A binder at this site had to accommodate two kinds of chemistry side by side: nonpolar groups on a sheet and its neighboring helix, and charged groups, many of them arginines, that are costly to strip of water. The target was a bacterial protein containing an F420-non-reducing hydrogenase iron-sulfur subunit D domain.

Target sequence: MSNEYRPHILGFLCNWCCYTAADSAGVGRYQYPPNLRIIRIMCTGRLDPCFPLEGLANGADGIFVGGCHPGECHYQDGNYHALVSAALVHELLARLDIAPERFLIDWASAAEGPNFVKIITSFTGRVAELGPLGRAEGKARNSLRQQLKQAAEAARGRKIRTGLINASKEMMKSRNFSRNNVAALVRNACGKALTEPT

Starting minibinder, 86 residues: QLLEIERTDGNPVVASAPISNFSPEQITELTRASYYFLFHDPDDEPDEDDVRKHREFLERLLREHPDNRSPLIRLLARRFGVDIDQ

Co-folded model of the target and the binder:
Amino acid sequence: MSNEYRPHILGFLCNWCCYTAADSAGVGRYQYPPNLRIIRIMCTGRLDPCFPLEGLANGADGIFVGGCHPGECHYQDGNYHALVSAALVHELLARLDIAPERFLIDWASAAEGPNFVKIITSFTGRVAELGPLGRAEGKARNSLRQQLKQAAEAARGRKIRTGLINASKEMMKSRNFSRNNVAALVRNACGKALTEPT
Amino acid sequence: QLLEIERTDGNPVVASAPISNFSPEQITELTRASYYFLFHDPDDEPDEDDVRKHREFLERLLREHPDNRSPLIRLLARRFGVDIDQ
Repeated sequence: MSNEYRPHILGFLCNWCCYTAADSAGVGRYQYPPNLRIIRIMCTGRLDPCFPLEGLANGADGIFVGGCHPGECHYQDGNYHALVSAALVHELLARLDIAPERFLIDWASAAEGPNFVKIITSFTGRVAELGPLGRAEGKARNSLRQQLKQAAEAARGRKIRTGLINASKEMMKSRNFSRNNVAALVRNACGKALTEPT
Repeated sequence: QLLEIERTDGNPVVASAPISNFSPEQITELTRASYYFLFHDPDDEPDEDDVRKHREFLERLLREHPDNRSPLIRLLARRFGVDIDQ
């Protein structure tokens, strides 16, 4: 009888870079940790922030978003905008007291198959240490599912969408792509809307 | 312009659908139906409300996009009991 927990990991992979890197790793997807689930998208910059939140609500224990290195995106600037979307996801997880390690955005070029495997394997290990969604948080999964669905709906709100656009513009204007700066931009642009009752 | 899902456990599945002509709402709902498929085996206790909602969505989607018989659409239609051979 198996007694090892295997986390459910949902990966959103960019069609050009991370998916190609995963495919070109030779033995492909079968060398990944068990229970990896992949959704392929064209560019991570088109990833709606609600998708990672809903992934956790629907059974994932961890969400990975894989894109091109910043500046290497086939859709010019798309991977920079993913930083803003990821920062919103992290902000919403923090408000729900969900462990930040359950969500990762990272980068690999098509030629970096071994590096991609290392990234996802490391991420899977960190999520495994947390256990199923709710374990590390000290909350029932169904309670978090409801909160995650509400947060995903909030992320679709017009004030939040406008805030993301403005944060993206400011990030690109300053050309400061550091995690701390992007998080601050998102909090400044979206934080008020996230605390309002509607 | 594809949405593709992959499951890498003992019975690997790779299935995609062209989504270029889908609305953002349709892409979101297709992603939600895909989450259910990826994380809920057919032998597990079904969430009747979720299954009904996904079936209704797929029926509407097929009416609006009758030519889309892609592997992902076929996979989900089978999973939720939607007849696509009209």

Every binding outcome here was computed from the interface of a predicted structure, and nothing was measured. Each mutant was made from, and compared with, the best binder up to that point, called the parent sequence.

Glutamate in place of Gln1 was predicted to be neutral. Both residues lay against target Met42 from the binder's N-terminus, and glutamate added a salt bridge to target Arg46. Elsewhere, binder Asp47 and Asp50 lost their bridges to target Arg145, which may have offset the gain. The substitution was not kept.

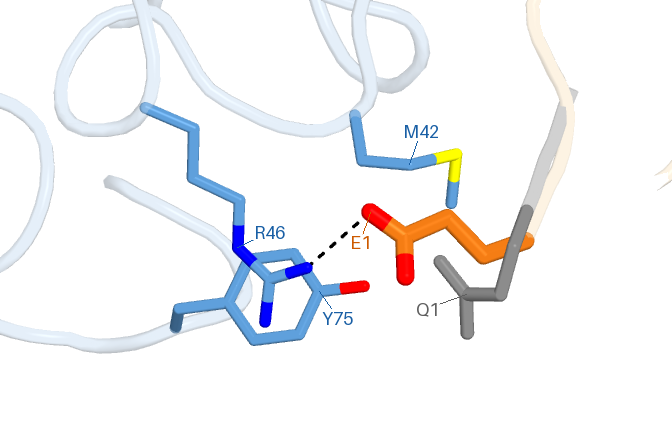
Glutamate (orange) in place of binder Gln1 (gray), with target Met42, Arg46 and Tyr75 in blue. In every panel, a dashed line is a polar contact in that particular model; the text counts only contacts that most of the models share.

With lysine in place of Leu2, aspartate in place of Glu4 and tyrosine in place of Phe39, predicted binding was weaker, and the parent sequence stood. On the binder's first strand, Leu2 had only grazed target Arg40, while Glu4 had held it through a backbone hydrogen bond and a salt bridge. Phe39, on the first helix, had rested against target His8, Leu10, Arg37, Gly59 and Ala60. The mutant could not be placed reliably on the target, so its contacts could not show which change mattered.

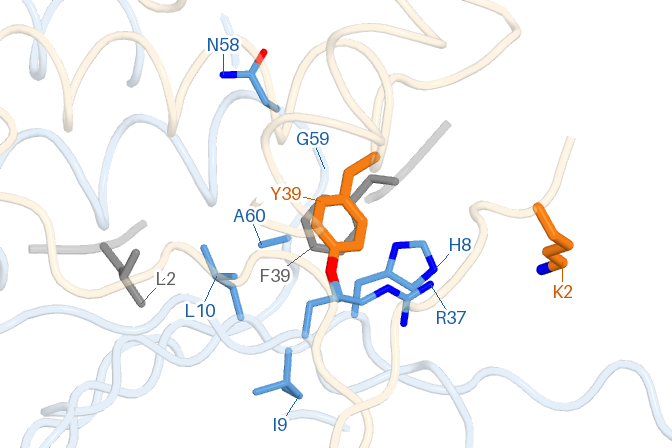
Tyrosine in place of Phe39 and lysine in place of Leu2, with target residues including His8, Leu10, Arg37 and Ala60.

Threonine in place of Arg32 left the modelled interaction about the same and was not retained. The arginine had reached from the first helix to form a salt bridge with target Glu54, whereas the short threonine only brushed target Glu54 and Asn58. Binder Thr28 also lost its hydrogen bond to target Arg156. These polar links apparently contributed little here.

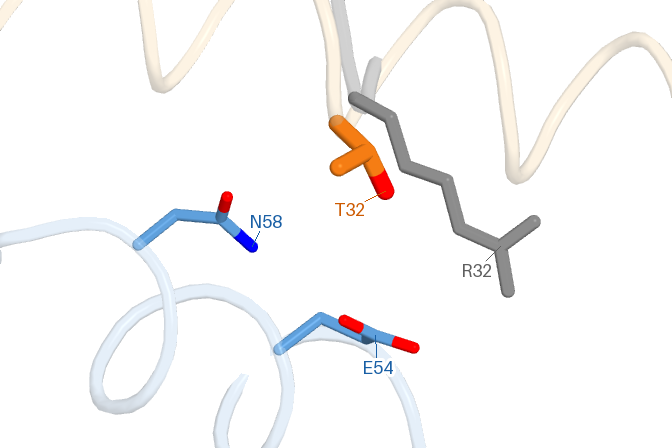
Threonine in place of Arg32, beside target Glu54 and Asn58.

A mutant with isoleucine in place of Leu3, arginine in place of Val14 and leucine in place of Phe39 was predicted to bind far more tightly, and became the parent sequence. On the first strand, Ile3 kept the contact with target Ile39 and added target Ile41. Binder Leu39 still met target Leu10 and Ala60, but exchanged the ring's other partners for target Gly55 and Asn58. On the second strand, where valine had made no lasting contact, Arg14 brought a positive charge near target Arg40, ordinarily a liability.

Among other shifts, binder Glu6 gained a salt bridge to target Arg40, binder His40 met target Asn58, and binder Tyr35 moved its hydrogen bond from the target's Phe51 backbone to Glu54. A closer nonpolar fit was a plausible reason for the gain, but no substitution could be credited alone.

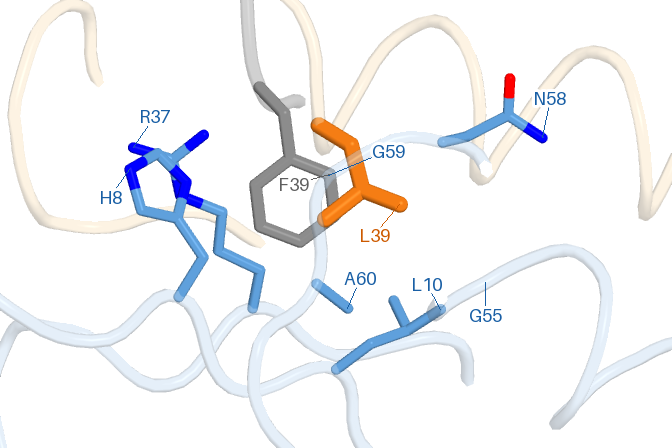
Leucine in place of Phe39, with target residues including Leu10, Gly55, Asn58 and Ala60.

Lysine in place of Arg7, glutamate in place of Asp9 and glutamate in place of Arg14 were together predicted to be strongly deleterious, and were dropped. Binder Arg7 had lain against target Arg37 despite their like charges, and Asp9, in the following loop, had formed a salt bridge with that arginine and touched target Pro34. No dependable pose emerged for the mutant. Reversing the charge at position 14, near target Arg40, might have been expected to help, so charge alone did not explain the result.

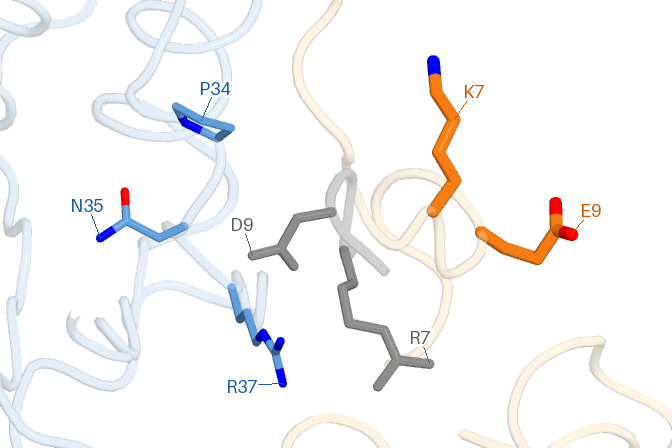
Lysine in place of Arg7 and glutamate in place of Asp9, overlaid on the parent's pose beside target Pro34, Asn35 and Arg37.

Threonine in place of Leu2 made little difference to predicted binding, and leucine stayed. Both residues hydrogen-bonded to target Asn15 through the binder's backbone, which probably made the exchange of side chains unimportant.

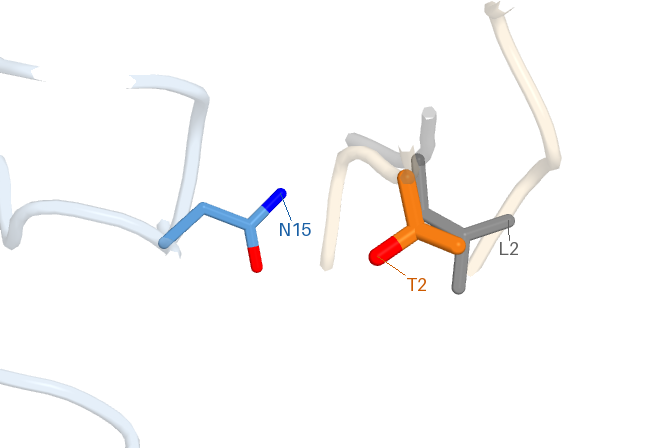
Threonine in place of Leu2, next to target Asn15.

With isoleucine in place of Tyr35, the modelled interaction got stronger, and this mutant became the parent sequence. From the first helix, tyrosine had touched target Leu10, Phe12, Ile39 and Phe51 and hydrogen-bonded to target Glu54. Isoleucine retained only Leu10, Phe12 and Phe51, suggesting that a compact, wholly nonpolar group suited this patch better than a long phenol. New links from binder Glu25 to target Arg156 (a salt bridge) and from binder His40 to target Asn58 (a hydrogen bond) may also have helped.

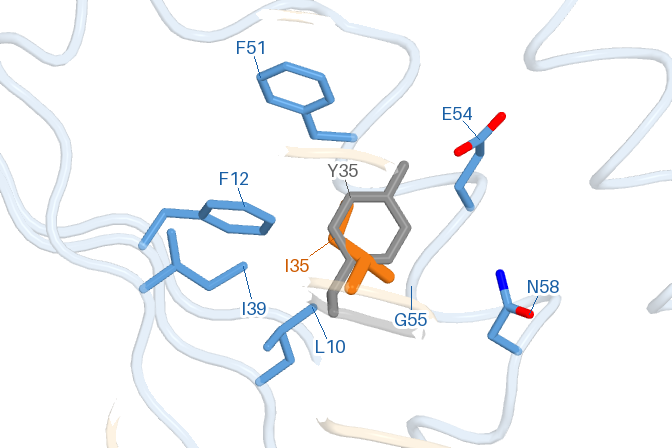
Isoleucine in place of Tyr35, with target residues including Leu10, Phe12, Phe51 and Glu54.

Valine in place of Ile5, lysine in place of Arg7 and serine in place of Thr8 were jointly predicted to be neutral and were not adopted. Position 5 remained at the fringe of target Ile38 and Ile39, and lysine lay against target Arg37 as arginine had. Ser8 gained a hydrogen bond to the backbone of target Pro34, while binder Asp9 lost contact with that proline. Lys7 was tolerated here, so it was probably not the sole cause of the earlier loss with Glu9 and Glu14.

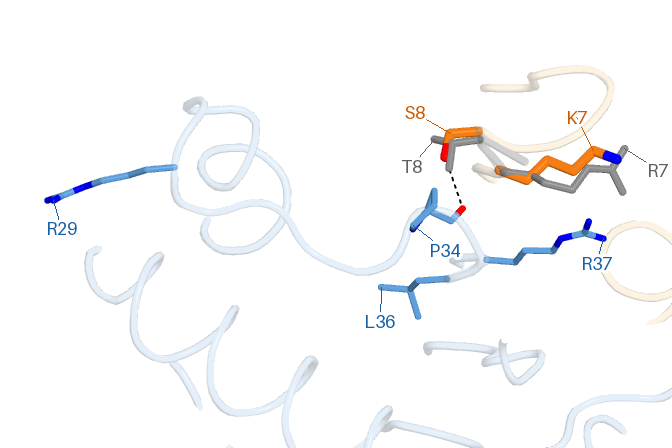
Lysine in place of Arg7 and serine in place of Thr8, with target Arg29, Pro34, Leu36 and Arg37.

For tyrosine in place of Glu25, predicted binding was essentially unchanged, and glutamate remained. This first-helix position traded its salt bridge with target Arg156 for a glancing contact, while binder Arg32 settled against that arginine. The bridge therefore seemed dispensable, as ion pairs competing with water often are.

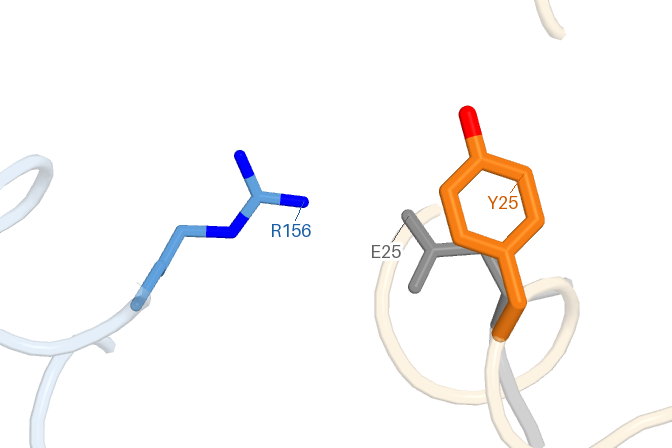
Tyrosine in place of Glu25, near target Arg156.

The mutant with methionine in place of Ile3 was predicted to bind about as tightly as the parent sequence, which was retained. Both side chains rested on target Ile39, suggesting that this contact accepted branched and unbranched nonpolar groups alike.

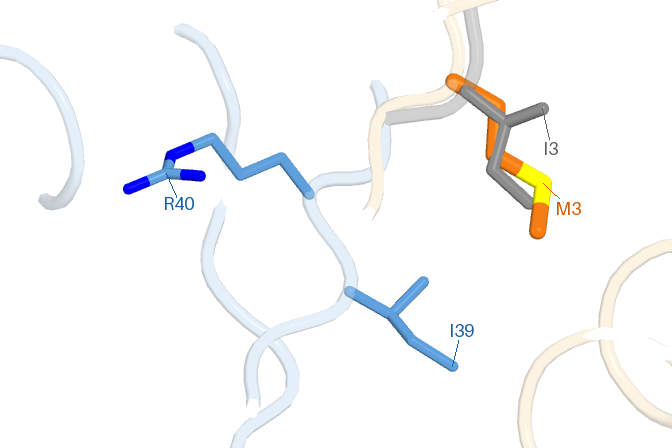
Methionine in place of Ile3, with target Ile39 and Arg40.

Asparagine in place of Thr28, with glutamine in place of both Leu38 and Leu39, made predicted binding far weaker, and none was kept. Along the first helix, Thr28 had touched target Phe51, Leu38 had covered target Arg37 and Ile39, and Leu39 had met target Gly55, Asn58 and Ala60. The mutant had no reliably modelled position on the target. Burying polar amides along this face was probably costly, though their individual effects could not be separated.

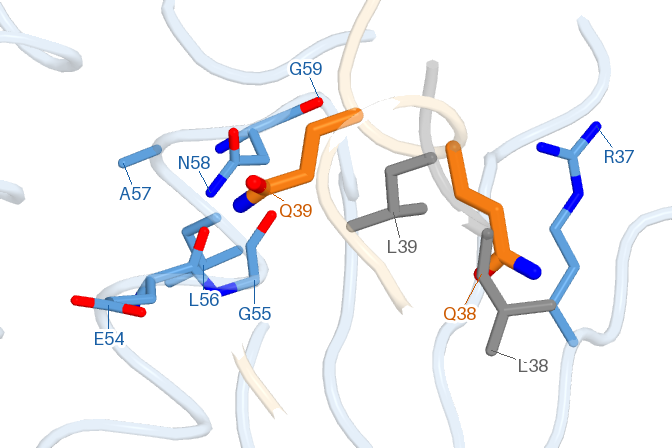
Glutamine in place of Leu38 and Leu39, overlaid on the parent's pose with target residues including Arg37, Gly55 and Asn58.

With tryptophan in place of Asp9, alanine in place of Arg32 and serine in place of His40, the modelled interaction got much weaker, and the parent sequence stood. Tryptophan spread over target Pro34, Asn35 and Arg37 but could not replace the salt bridge to Arg37. Alanine gave up contact with target Phe51 and bridges to target Glu54 and Glu153, and serine lost histidine's hydrogen bond to target Asn58. The earlier tolerance of threonine at position 32 pointed toward the loop substitutions, but only tentatively, since that involved a different residue and parent.

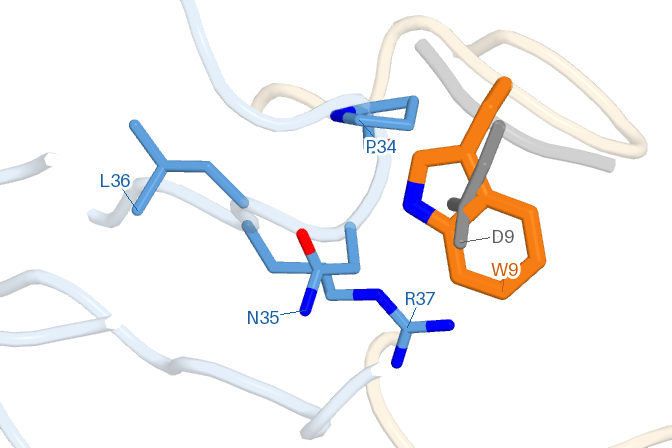
Tryptophan in place of Asp9, with target Pro34, Asn35, Leu36 and Arg37.

Lysine in place of Ile3 was predicted to be highly deleterious and was discarded. Isoleucine had rested on target Ile39, whereas lysine found no stable partner. Along the same strand, binder Glu4 lost its backbone hydrogen bond to target Arg40, and binder Arg7 left target Arg37. Since leucine, isoleucine and methionine had all been accommodated, a charge at this nonpolar contact probably loosened the pairing of the strands.

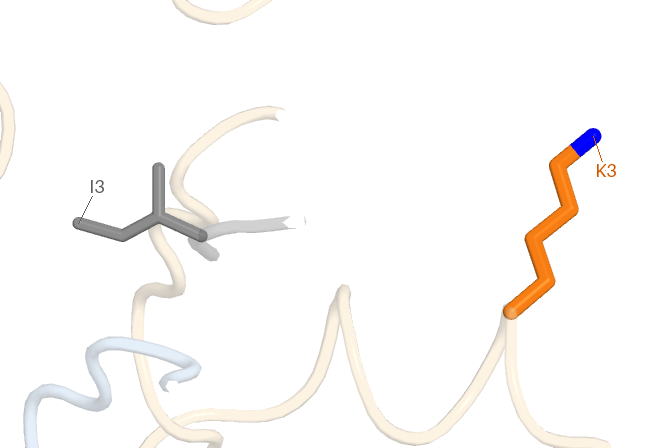
Lysine in place of Ile3, with the parent binder overlaid on the mutant's pose and no target residue near enough to be drawn.

A mutant carrying alanine in place of Ile35, tyrosine in place of Leu38 and tyrosine in place of Asp47 was predicted to bind far more weakly and was set aside. Alanine scarcely reached the patch of target Leu10, Phe12 and Phe51 that isoleucine had covered. Tyr38 added contacts with target Leu10 and Ile38, including a hydrogen bond to the latter's backbone. Tyr47, in a loop, lay against target Asn58 and Arg145 but forfeited salt bridges to target Arg145 and Lys149. The vacated patch, the lost bridges or both may have outweighed the added contacts.

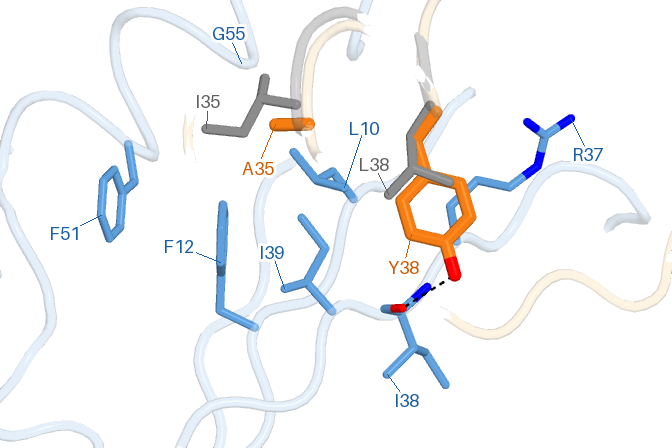
Tyrosine in place of Leu38 and alanine in place of Ile35, with target residues including Leu10, Phe12, Ile38 and Phe51.

With aspartate in place of Leu39, predicted binding was much weaker, so leucine stayed. It had fitted against target Gly55, Asn58 and Ala60, and no trustworthy pose was obtained with aspartate. A carboxylate there would presumably have shed water without adequate compensation, a cost that neither leucine nor phenylalanine had to pay.

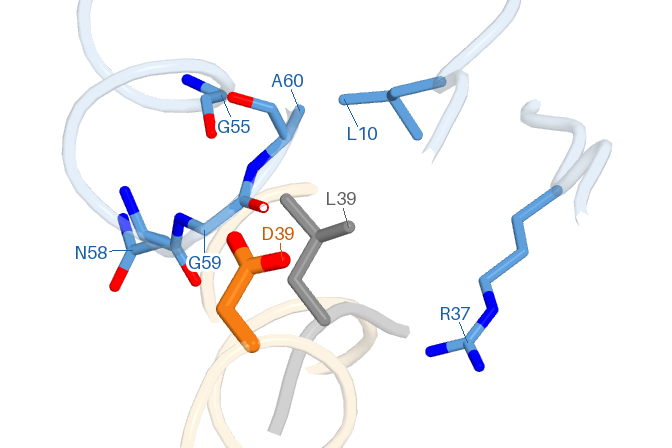
Aspartate in place of Leu39, overlaid on the parent's pose with target residues including Leu10, Gly55, Asn58 and Ala60.

Aspartate in place of Glu4 was predicted to be neutral and was not carried forward. The shorter acid lost a hydrogen bond to target Tyr19 and some packing against target Arg40, but preserved the backbone hydrogen bond and salt bridge to Arg40, which apparently sufficed. This cast suspicion on Lys2 or Tyr39 in the earlier mutant containing Asp4, although the parent sequence had changed since then.

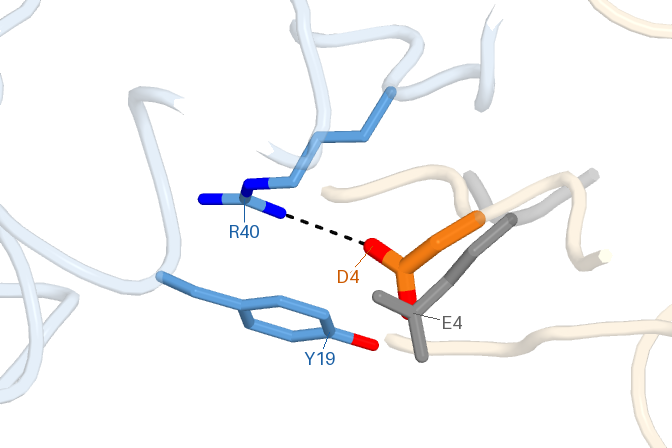
Aspartate in place of Glu4, with target Tyr19 and Arg40.

The best design overall carried isoleucine in place of Leu3, arginine in place of Val14, isoleucine in place of Tyr35 and leucine in place of Phe39. Its predicted binding was far stronger than that of the starting design, and its interface was modelled with confidence, with binder Arg14 now hydrogen-bonded to target Tyr19.

Final sequence: QLIEIERTDGNPVRASAPISNFSPEQITELTRASIYFLLHDPDDEPDEDDVRKHREFLERLLREHPDNRSPLIRLLARRFGVDIDQ

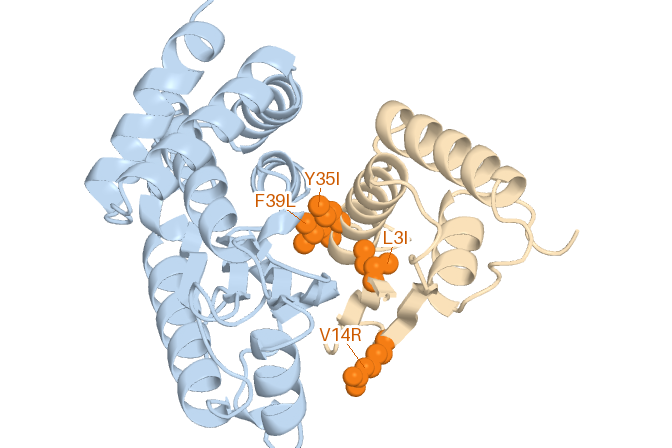
The whole final complex, with the target in pale blue, the binder in pale orange and side chains that differ from the start as orange spheres.

Taken together, the predictions favored a binder that paired a strand with the target's sheet and laid a helix across its nonpolar patch. On the helix, they favored medium-sized aliphatic side chains: isoleucine at position 35 against target Leu10, Phe12 and Phe51, and leucine at 39 against target Gly55, Asn58 and Ala60, alongside binder Leu38. Only the advantage of Ile35 was shown by a single substitution. On the strand, they favored a nonpolar residue such as isoleucine or methionine at 3, either acid at 4, and backbone hydrogen bonds from positions 4 and 6 to target Arg40 and Ile38.

The clearest things to avoid, by the same predictions, were charges at the nonpolar contacts, namely lysine at 3 and aspartate at 39. Amides along the helix face, alanine at 35 and replacements of binder Asp9 or His40 were disfavored only in combination with other changes. Peripheral salt bridges, such as those from binder positions 1 and 25, could be added or removed with little effect on predicted binding.